The target is a DUF559 domain-containing protein from Hyphomicrobiales.

Target sequence: MPHSNITPKTRERARKLRTELTRAEAKMWNLLRDFRPRGARFRRETPIGPYIADFAWLSKKVVIEVDGDSHETVAGRAHDNVRDAWMKDQGYTVLRFDNSDLIDAEDHVFLEIEKAISTYLDDH

Starting minibinder sequence: SRRKEEFLRKAREILEEAGVDAERAFLVLRDDELDEEDLEAYLAVNVDEETKARIVKAWREYKAQ

In silico complex, binder last:
Amino acid sequence: MPHSNITPKTRERARKLRTELTRAEAKMWNLLRDFRPRGARFRRETPIGPYIADFAWLSKKVVIEVDGDSHETVAGRAHDNVRDAWMKDQGYTVLRFDNSDLIDAEDHVFLEIEKAISTYLDDH
Amino acid sequence: SRRKEEFLRKAREILEEAGVDAERAFLVLRDDELDEEDLEAYLAVNVDEETKARIVKAWREYKAQ
Repeated sequence: MPHSNITPKTRERARKLRTELTRAEAKMWNLLRDFRPRGARFRRETPIGPYIADFAWLSKKVVIEVDGDSHETVAGRAHDNVRDAWMKDQGYTVLRFDNSDLIDAEDHVFLEIEKAISTYLDDH
Repeated sequence: SRRKEEFLRKAREILEEAGVDAERAFLVLRDDELDEEDLEAYLAVNVDEETKARIVKAWREYKAQ
């Protein structure tokens, strides 16, 4: 006999993980928009070859990914490695951040991104 | 706008002739803030050179109006 208690609990966990990833992606988007006055042109959910990047500055070939819990599995890491290798072979710089980095350490995320793109930003 | 819809129709036709998924490309092509540098960067990794040239030409005609 099926026990629906396990299924509803699993479904609720999946919704919570998706909600947390969406919040981290929103934080990243707001952070990236702070670079727009300095010349940055990031787009969300950008197709690049066979993949869709979370965020991309196409003309400078910069990709930013926000990872949820699923990327901590062996299978998730293997898929990320193949994808990252392909993008790097095409000349892309790939920056990858965990969901928790955006929630708990946003200032460090900002500094790491700024360091990586500083040569493309408008001079002062 | 009607001119943007005409560009998107031309782009869809060109993409479909090249066997490229137009709905996927429209994630980029519908962006009102898209400039030519970003358009060319997107197309360089997603379509061949002939298809790129045709879409860039259609985009330039749309922007010149």

All structures and binding effects described here are computed rather than measured.

The first candidate introduces Arg24Asn/Tyr42Asn into the starting design, which serves as the initial template, and is predicted to bind more loosely. In the template, both binder residues lie against target Pro47, and Arg24 also hydrogen-bonds to the backbone of target Gly49 and Tyr51. The candidate has no reliably modelled complex, so its contacts are unknown. Asparagine may be too short and polar to cover the proline from either position.

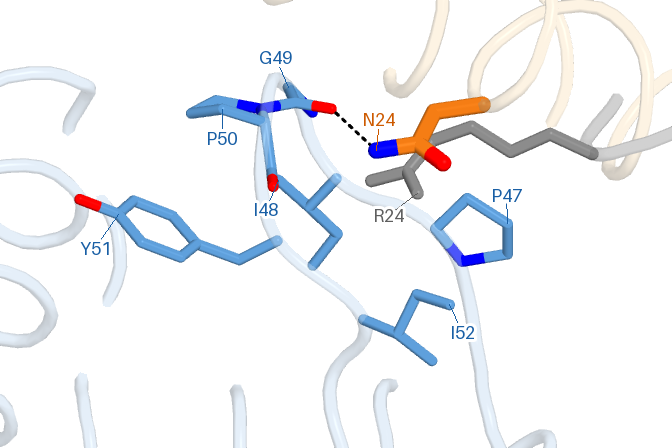
Arg24Asn is shown near target Pro47, Gly49 and Tyr51, with the old side chain in gray, the new one in orange and target residues in blue. Only one of the repeated predictions is pictured each time, with dashes for its possible hydrogen bonds; the text goes by what most predictions agree on, which may be fewer bonds.

Following Asp31Glu/Glu37Met, the binder is predicted to bind less tightly than the template. Binder Asp31, in a loop, forms a salt bridge with target Arg43, while Glu37, in helix 3, rests against target Ser59. The mutations lengthen one acid and remove another. Either could be responsible, as the new pose is uncertain.

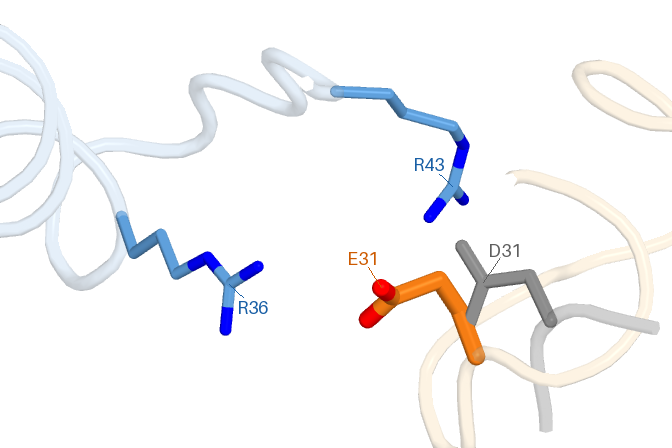
Asp31Glu is shown with target Arg36 and Arg43.

The Val28Arg/Ala41Leu candidate's predicted grip on the target is looser than the template's. Binder Val28, in helix 2, contacts target Pro47, and Ala41, in helix 3, contacts target Leu58. No dependable pose emerges. Both replacements are larger and could crowd these nonpolar contacts, and the arginine adds positive charge near target Arg43.

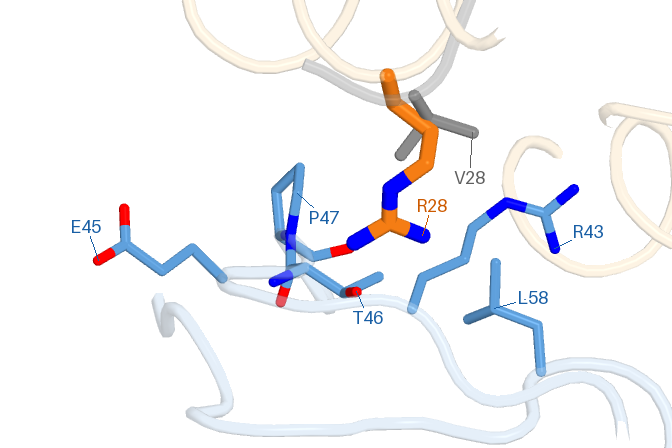
Val28Arg is overlaid on the template's pose, near target Arg43, Pro47 and Leu58.

When Ala41Val/Asn46Phe is introduced into the template, predicted binding is weakened. Valine adds branching where binder Ala41 meets target Leu58, and it favors helices less than alanine does. Phenylalanine cannot supply the side-chain hydrogen bond that binder Asn46 can offer to the backbone of target Gly49. These explanations are tentative, since the binder cannot be placed with confidence.

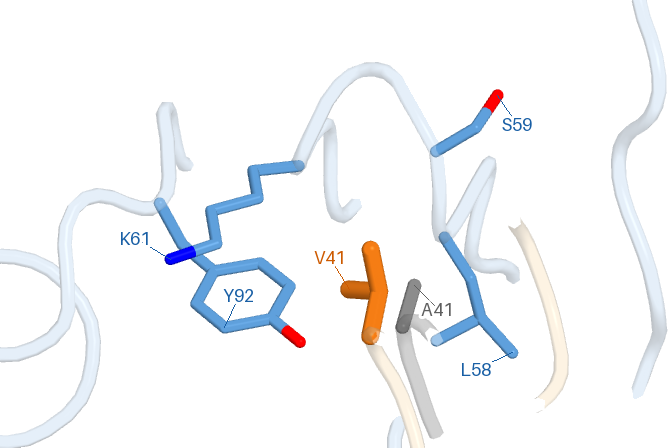
Ala41Val is shown with target Leu58, Ser59, Lys61 and Tyr92.

In silico, the Arg24Phe/Glu33Arg candidate's affinity declines relative to the template, and its binding mode is unresolved. An aromatic ring at binder position 24 could cover target Pro47 but lacks arginine's hydrogen-bond donors. The second mutation reverses the charge of binder Glu33, which forms a salt bridge with target Arg36, and may turn attraction into repulsion.

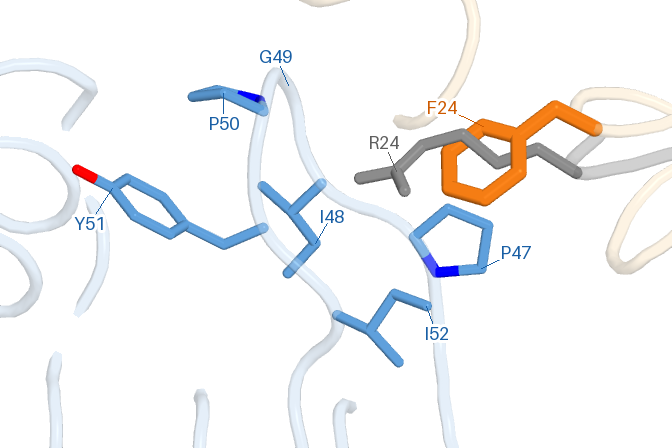
Arg24Phe is shown beside the target segment from Pro47 to Ile52.

After Asp31Ser/Asp35Glu/Asp38Glu, the binder is expected to bind about as before. Binder Ser31 replaces a salt bridge to target Arg43 with a hydrogen bond, and Glu35 preserves the bridge to target Arg41. Binder Glu38 still pairs with target Arg43 but loses the aspartate's hydrogen bonds to target Ser59, while it and binder Val28 gain contact with target Leu58. Gains and losses may cancel, and the template is unchanged.

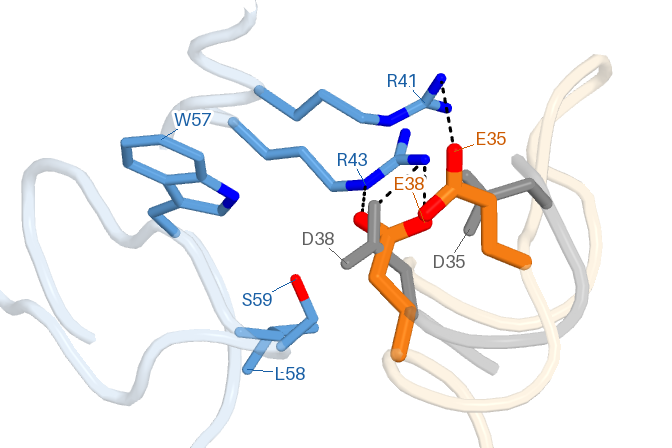
Asp38Glu and Asp35Glu are shown with target Arg41, Arg43, Leu58 and Ser59.

Following Glu33Asp/Tyr42His/Val45Thr, the binder is expected to hold the target less tightly, with no well-defined pose. The acid at binder position 33 has less reach toward target Arg36, and histidine offers target Pro47 a smaller, more polar ring. Threonine adds a hydroxyl where binder Val45, in helix 3, only grazes target Ile48, Gly49, Gln90 and Tyr92. Added polarity may suit this partly nonpolar surface poorly.

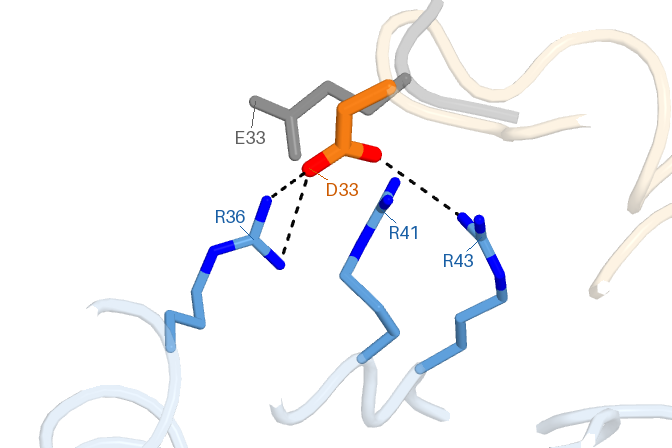
Glu33Asp is shown with target Arg36, Arg41 and Arg43.

The Tyr42Phe/Val45Ile candidate's modelled grip is tighter than before. Binder Phe42, lacking the tyrosine hydroxyl, keeps its contact with target Pro47 and adds target Leu58. Binder Ile45, one carbon larger than valine, now sits firmly against target Ile48, Trp86 and Gln90. Elsewhere, binder Arg24 reaches target Ile52 and binder Asn46 gains a hydrogen bond to the backbone of target Pro47, although binder Val28 loses contact with that proline. Fuller nonpolar packing plausibly explains the gain, which cannot be assigned to either mutation alone. This candidate becomes the template.

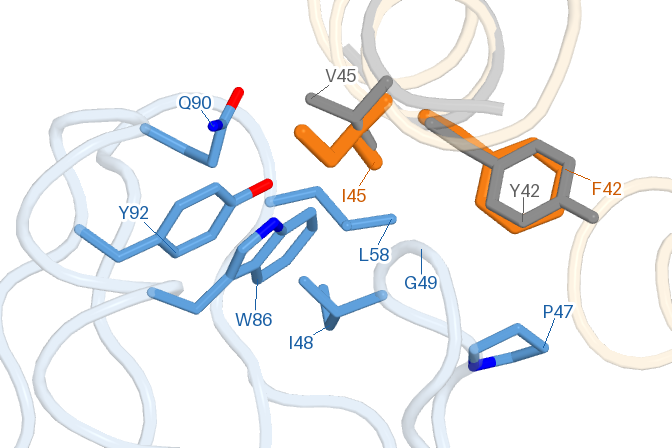
Val45Ile and Tyr42Phe are shown with target Pro47, Ile48, Leu58, Trp86 and Gln90.

When Glu33Arg/Glu37Leu/Ala41Gly is introduced, computed binding is greatly weakened and the pose becomes unreliable. The binder loses two acids, one paired with target Arg36 and one beside target Ser59, and gains a positive charge facing an arginine-rich surface. Glycine also removes the methyl group that touches target Leu58 and may destabilize binder helix 3.

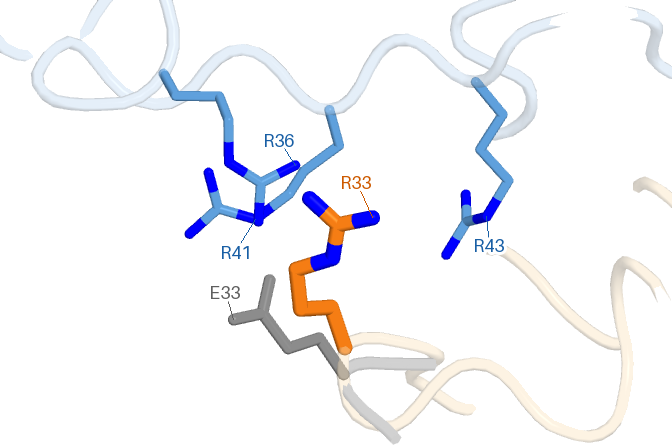
Glu33Arg is superimposed on the template's pose, with target Arg36, Arg41 and Arg43.

In silico, the Glu37Leu/Asp38Gln candidate's affinity falls far below the template's. Binder Asp38, in helix 3, forms a salt bridge with target Arg43 and hydrogen-bonds to both the side chain and backbone of target Ser59. Glutamine is longer and cannot form the bridge, and leucine removes the neighboring acid. No trustworthy complex is obtained, but the loss of negative charge is a plausible cause.

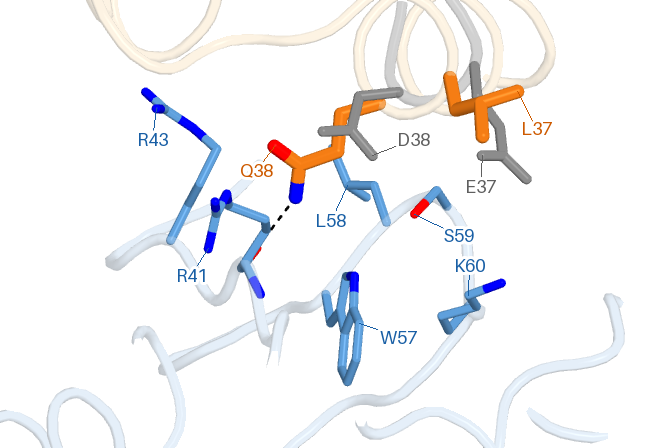
Asp38Gln and Glu37Leu are shown with target Arg41, Arg43 and Ser59.

After Arg24Gln/Glu37Ile, the binder is predicted to bind much more loosely, and its placement is uncertain. In this template, binder Arg24 spans target Pro47 and Ile52 and hydrogen-bonds to the backbone of target Tyr51. Glutamine can donate hydrogen bonds but may lack the reach. Isoleucine meanwhile puts a nonpolar group in place of the acid beside target Ser59.

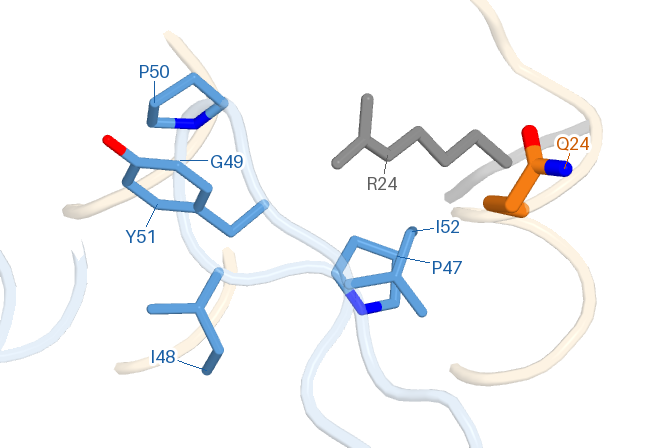
Arg24Gln is laid over the template's pose, near target Pro47, Tyr51 and Ile52.

Following Arg24Tyr/Asp38Gln/Ile45Trp, the binder is predicted to bind far less tightly. Two polar anchors change together: binder Arg24, at the backbone of target Tyr51, and binder Asp38, at target Arg43 and Ser59. Tryptophan may also overfill the space that binder Ile45 occupies against target Ile48, Trp86 and Gln90. Without a credible pose, these remain conjectures.

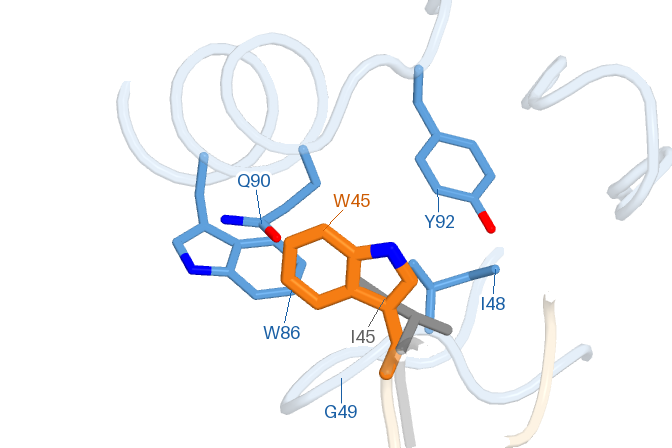
Ile45Trp is overlaid on the template's pose, with target Ile48, Trp86, Gln90 and Tyr92.

The Val28Glu/Asn46Phe candidate's predicted grip is much looser than the template's, and its contacts cannot be established. Binder Val28 now lies against target Leu58, where a carboxylate could be costly to bury. Binder Asn46 hydrogen-bonds to the backbone of target Pro47 and Gly49, groups that a phenyl ring could cover without satisfying.

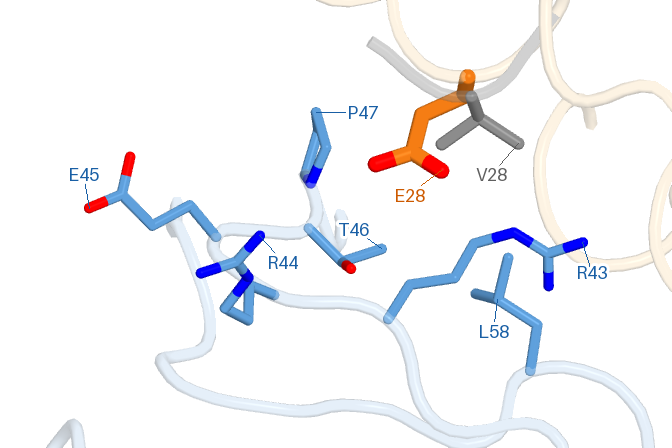
Val28Glu is superimposed on the template's pose, near target Arg43, Glu45, Pro47 and Leu58.

When Asp31Gln/Leu34Glu is introduced, predicted binding is sharply weakened, leaving no convincing pose. Binder Asp31 gives up the charge that pairs with target Arg43, while loop residue Leu34, which only brushes that arginine, becomes acidic. The earlier candidate with Ser31 lost the same bridge at no net cost, so these contacts do not fully explain the decline. Leu34 may help shape the binder's loop.

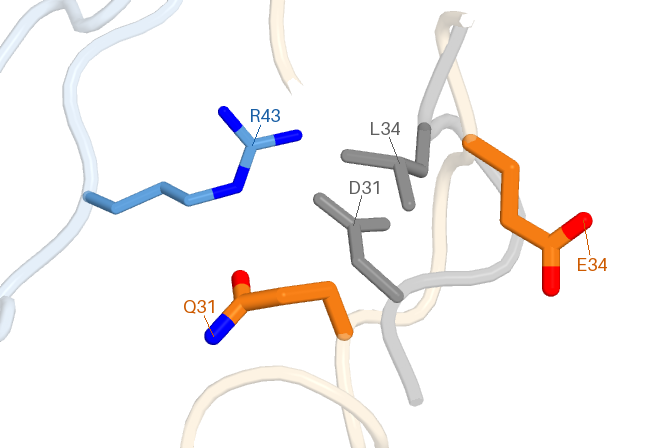
Asp31Gln and Leu34Glu are laid over the template's pose, beside target Arg43.

In silico, the Asp35Ala/Glu37Asp/Tyr62Glu candidate's affinity improves greatly over the template's. Binder Asp37 keeps the contact with target Ser59 and gains a salt bridge to target Arg41. Binder position 35, previously without a steady contact, only skims that arginine as alanine, and position 62, in helix 4, has no steady contact before or after. Binder Val28 gains a backbone hydrogen bond to target Arg43, and binder Asp31 lies more closely against that residue. Binder Asp38 loses its bridge to target Arg43 but gains contact with target Leu58. The new bridge is a plausible contributor, although indirect effects of the other mutations cannot be excluded. All three carry forward into the new template.

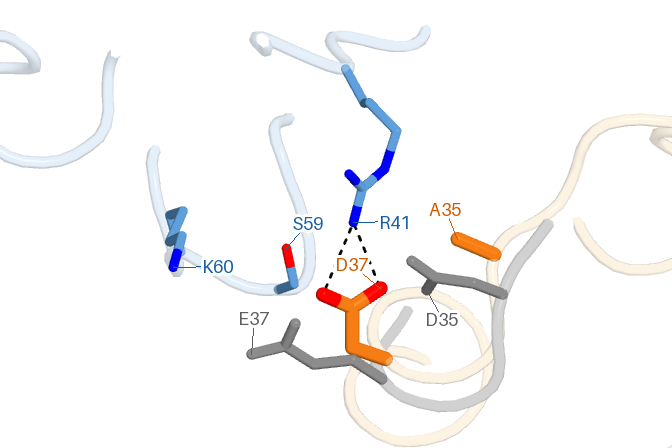
Glu37Asp and Asp35Ala are shown with target Arg41, Ser59 and Lys60.

After Asp37Glu/Asn46His, the binder is predicted to bind more loosely. Binder Glu37 retains both the salt bridge to target Arg41 and the contact with target Ser59. Binder His46 rests against target Ile48 and Gly49 and still hydrogen-bonds to the Gly49 backbone, but loses the bond to target Pro47. The backbone hydrogen bond to target Arg43 shifts from binder Val28 to Leu27, and Val28 regains contact with target Pro47. The two larger side chains may seat the binder less favorably.

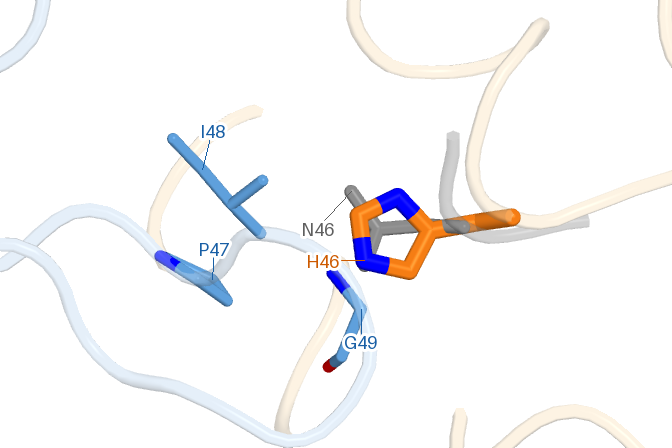
Asn46His is shown with target Pro47, Ile48 and Gly49.

Following Ala25Leu/Leu27Thr, both in helix 2, the binder is expected to bind more tightly. Binder Leu25 lightly touches target Pro47, where alanine had no steady contact. Binder Thr27 gives up leucine's firmer contact with that proline and only grazes it and target Glu45. Binder Val28 trades its backbone hydrogen bond to target Arg43 for packing against it, and binder Phe42 adds target Thr46. The mutated residues' own contacts do not explain the gain, which may reflect a small repositioning of the helix. This candidate is the next template.

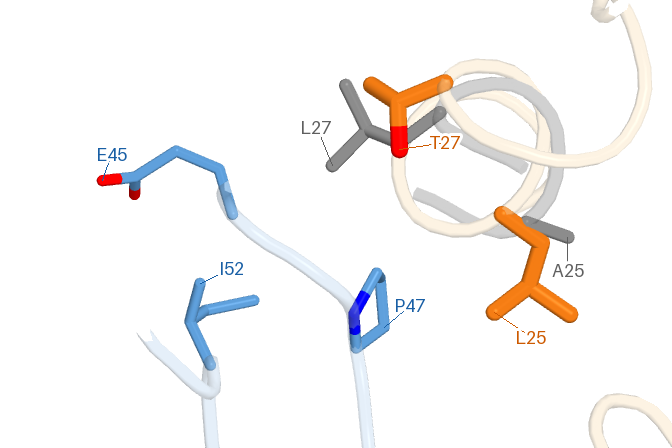
Leu27Thr and Ala25Leu are shown with target Glu45, Pro47 and Ile52.

The Asp37Leu/Phe42Tyr/Asn46Trp candidate's computed grip is far looser than before, and its pose is indeterminate. Leucine cannot maintain the salt bridge to target Arg41. Tyrosine restores a hydroxyl to the ring lying against target Thr46, Pro47 and Leu58. Tryptophan is probably too bulky to reproduce the hydrogen bonds from binder Asn46 to the target backbone.

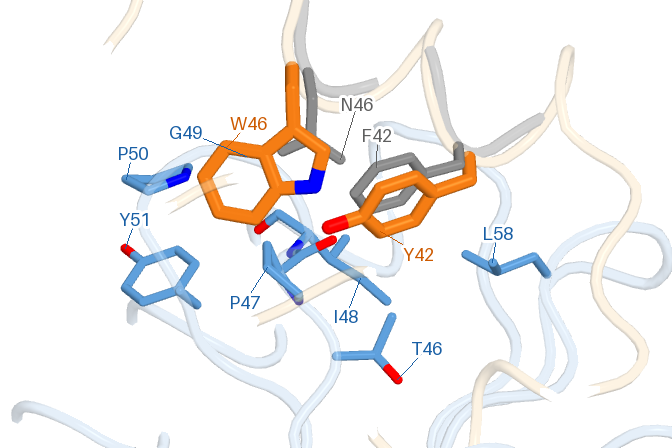
Phe42Tyr and Asn46Trp are overlaid on the template's pose, with target Thr46, Pro47, Gly49 and Leu58.

When Val28Asn/Asp37Gln is introduced, modelled binding is greatly weakened, with no reliable placement on the target. Asparagine makes the binder's nonpolar contact with target Arg43 polar, and glutamine removes the charge that pairs with target Arg41. An amide may be a poor substitute in either role, although the two effects are not separated.

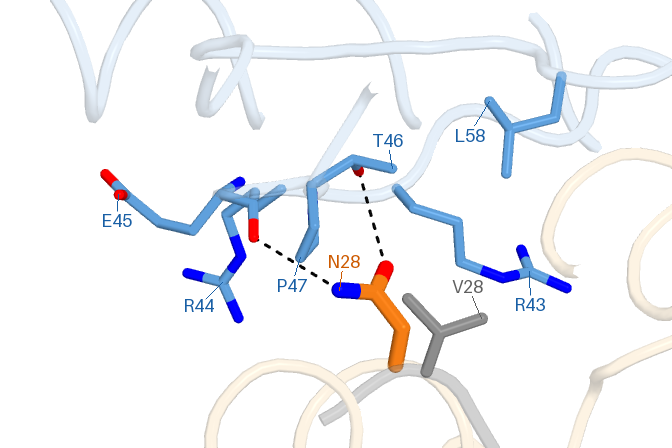
Val28Asn is shown with target Arg43, Glu45, Pro47 and Leu58.

The best design overall is the template carrying Ala25Leu/Leu27Thr/Asp35Ala/Glu37Asp/Tyr42Phe/Val45Ile/Tyr62Glu. It is predicted to bind far more tightly than the starting design, with a confidently modelled interface.

Final sequence: SRRKEEFLRKAREILEEAGVDAERLFTVLRDDELAEDDLEAFLAINVDEETKARIVKAWREEKAQ

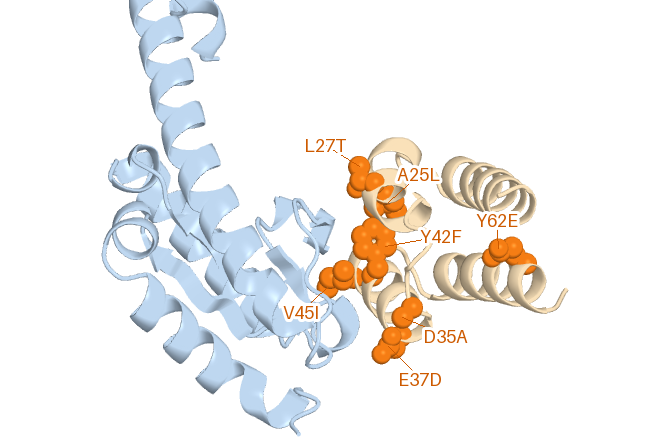
The whole final complex is shown with the target in pale blue, the binder in pale orange and the side chains that differ from the start as orange spheres.

The predictions favor a binder that combines a closely fitted nonpolar patch, hydrogen bonds to the target backbone and well-placed acids. The patch uses a small binder Ala41 against target Leu58, a nonpolar ring at Phe42 against target Thr46, Pro47 and Leu58, and a medium-sized Ile45 against target Ile48, Trp86, Gln90 and Tyr92. Binder Val28 adds a compact contact with target Arg43. Backbone recognition falls to the long binder Arg24, which covers target Pro47 and bonds to target Gly49 and Tyr51, and to the short amide of binder Asn46, which bonds to target Pro47 and Gly49. Among the acids, binder Asp31 pairs with target Arg43, while Asp37 and Asp38 both pair with target Arg41 in the final complex, with Asp38 also hydrogen-bonding to target Ser59.

Because mutations were always combined, position-specific preferences are inferences. On that basis, the predictions disfavor replacing binder Arg24 or Ala41, removing the charge at binder positions 37 or 38, placing polar or charged residues at 28, adding polarity at 42 or 45, and introducing bulky rings at 45 or 46.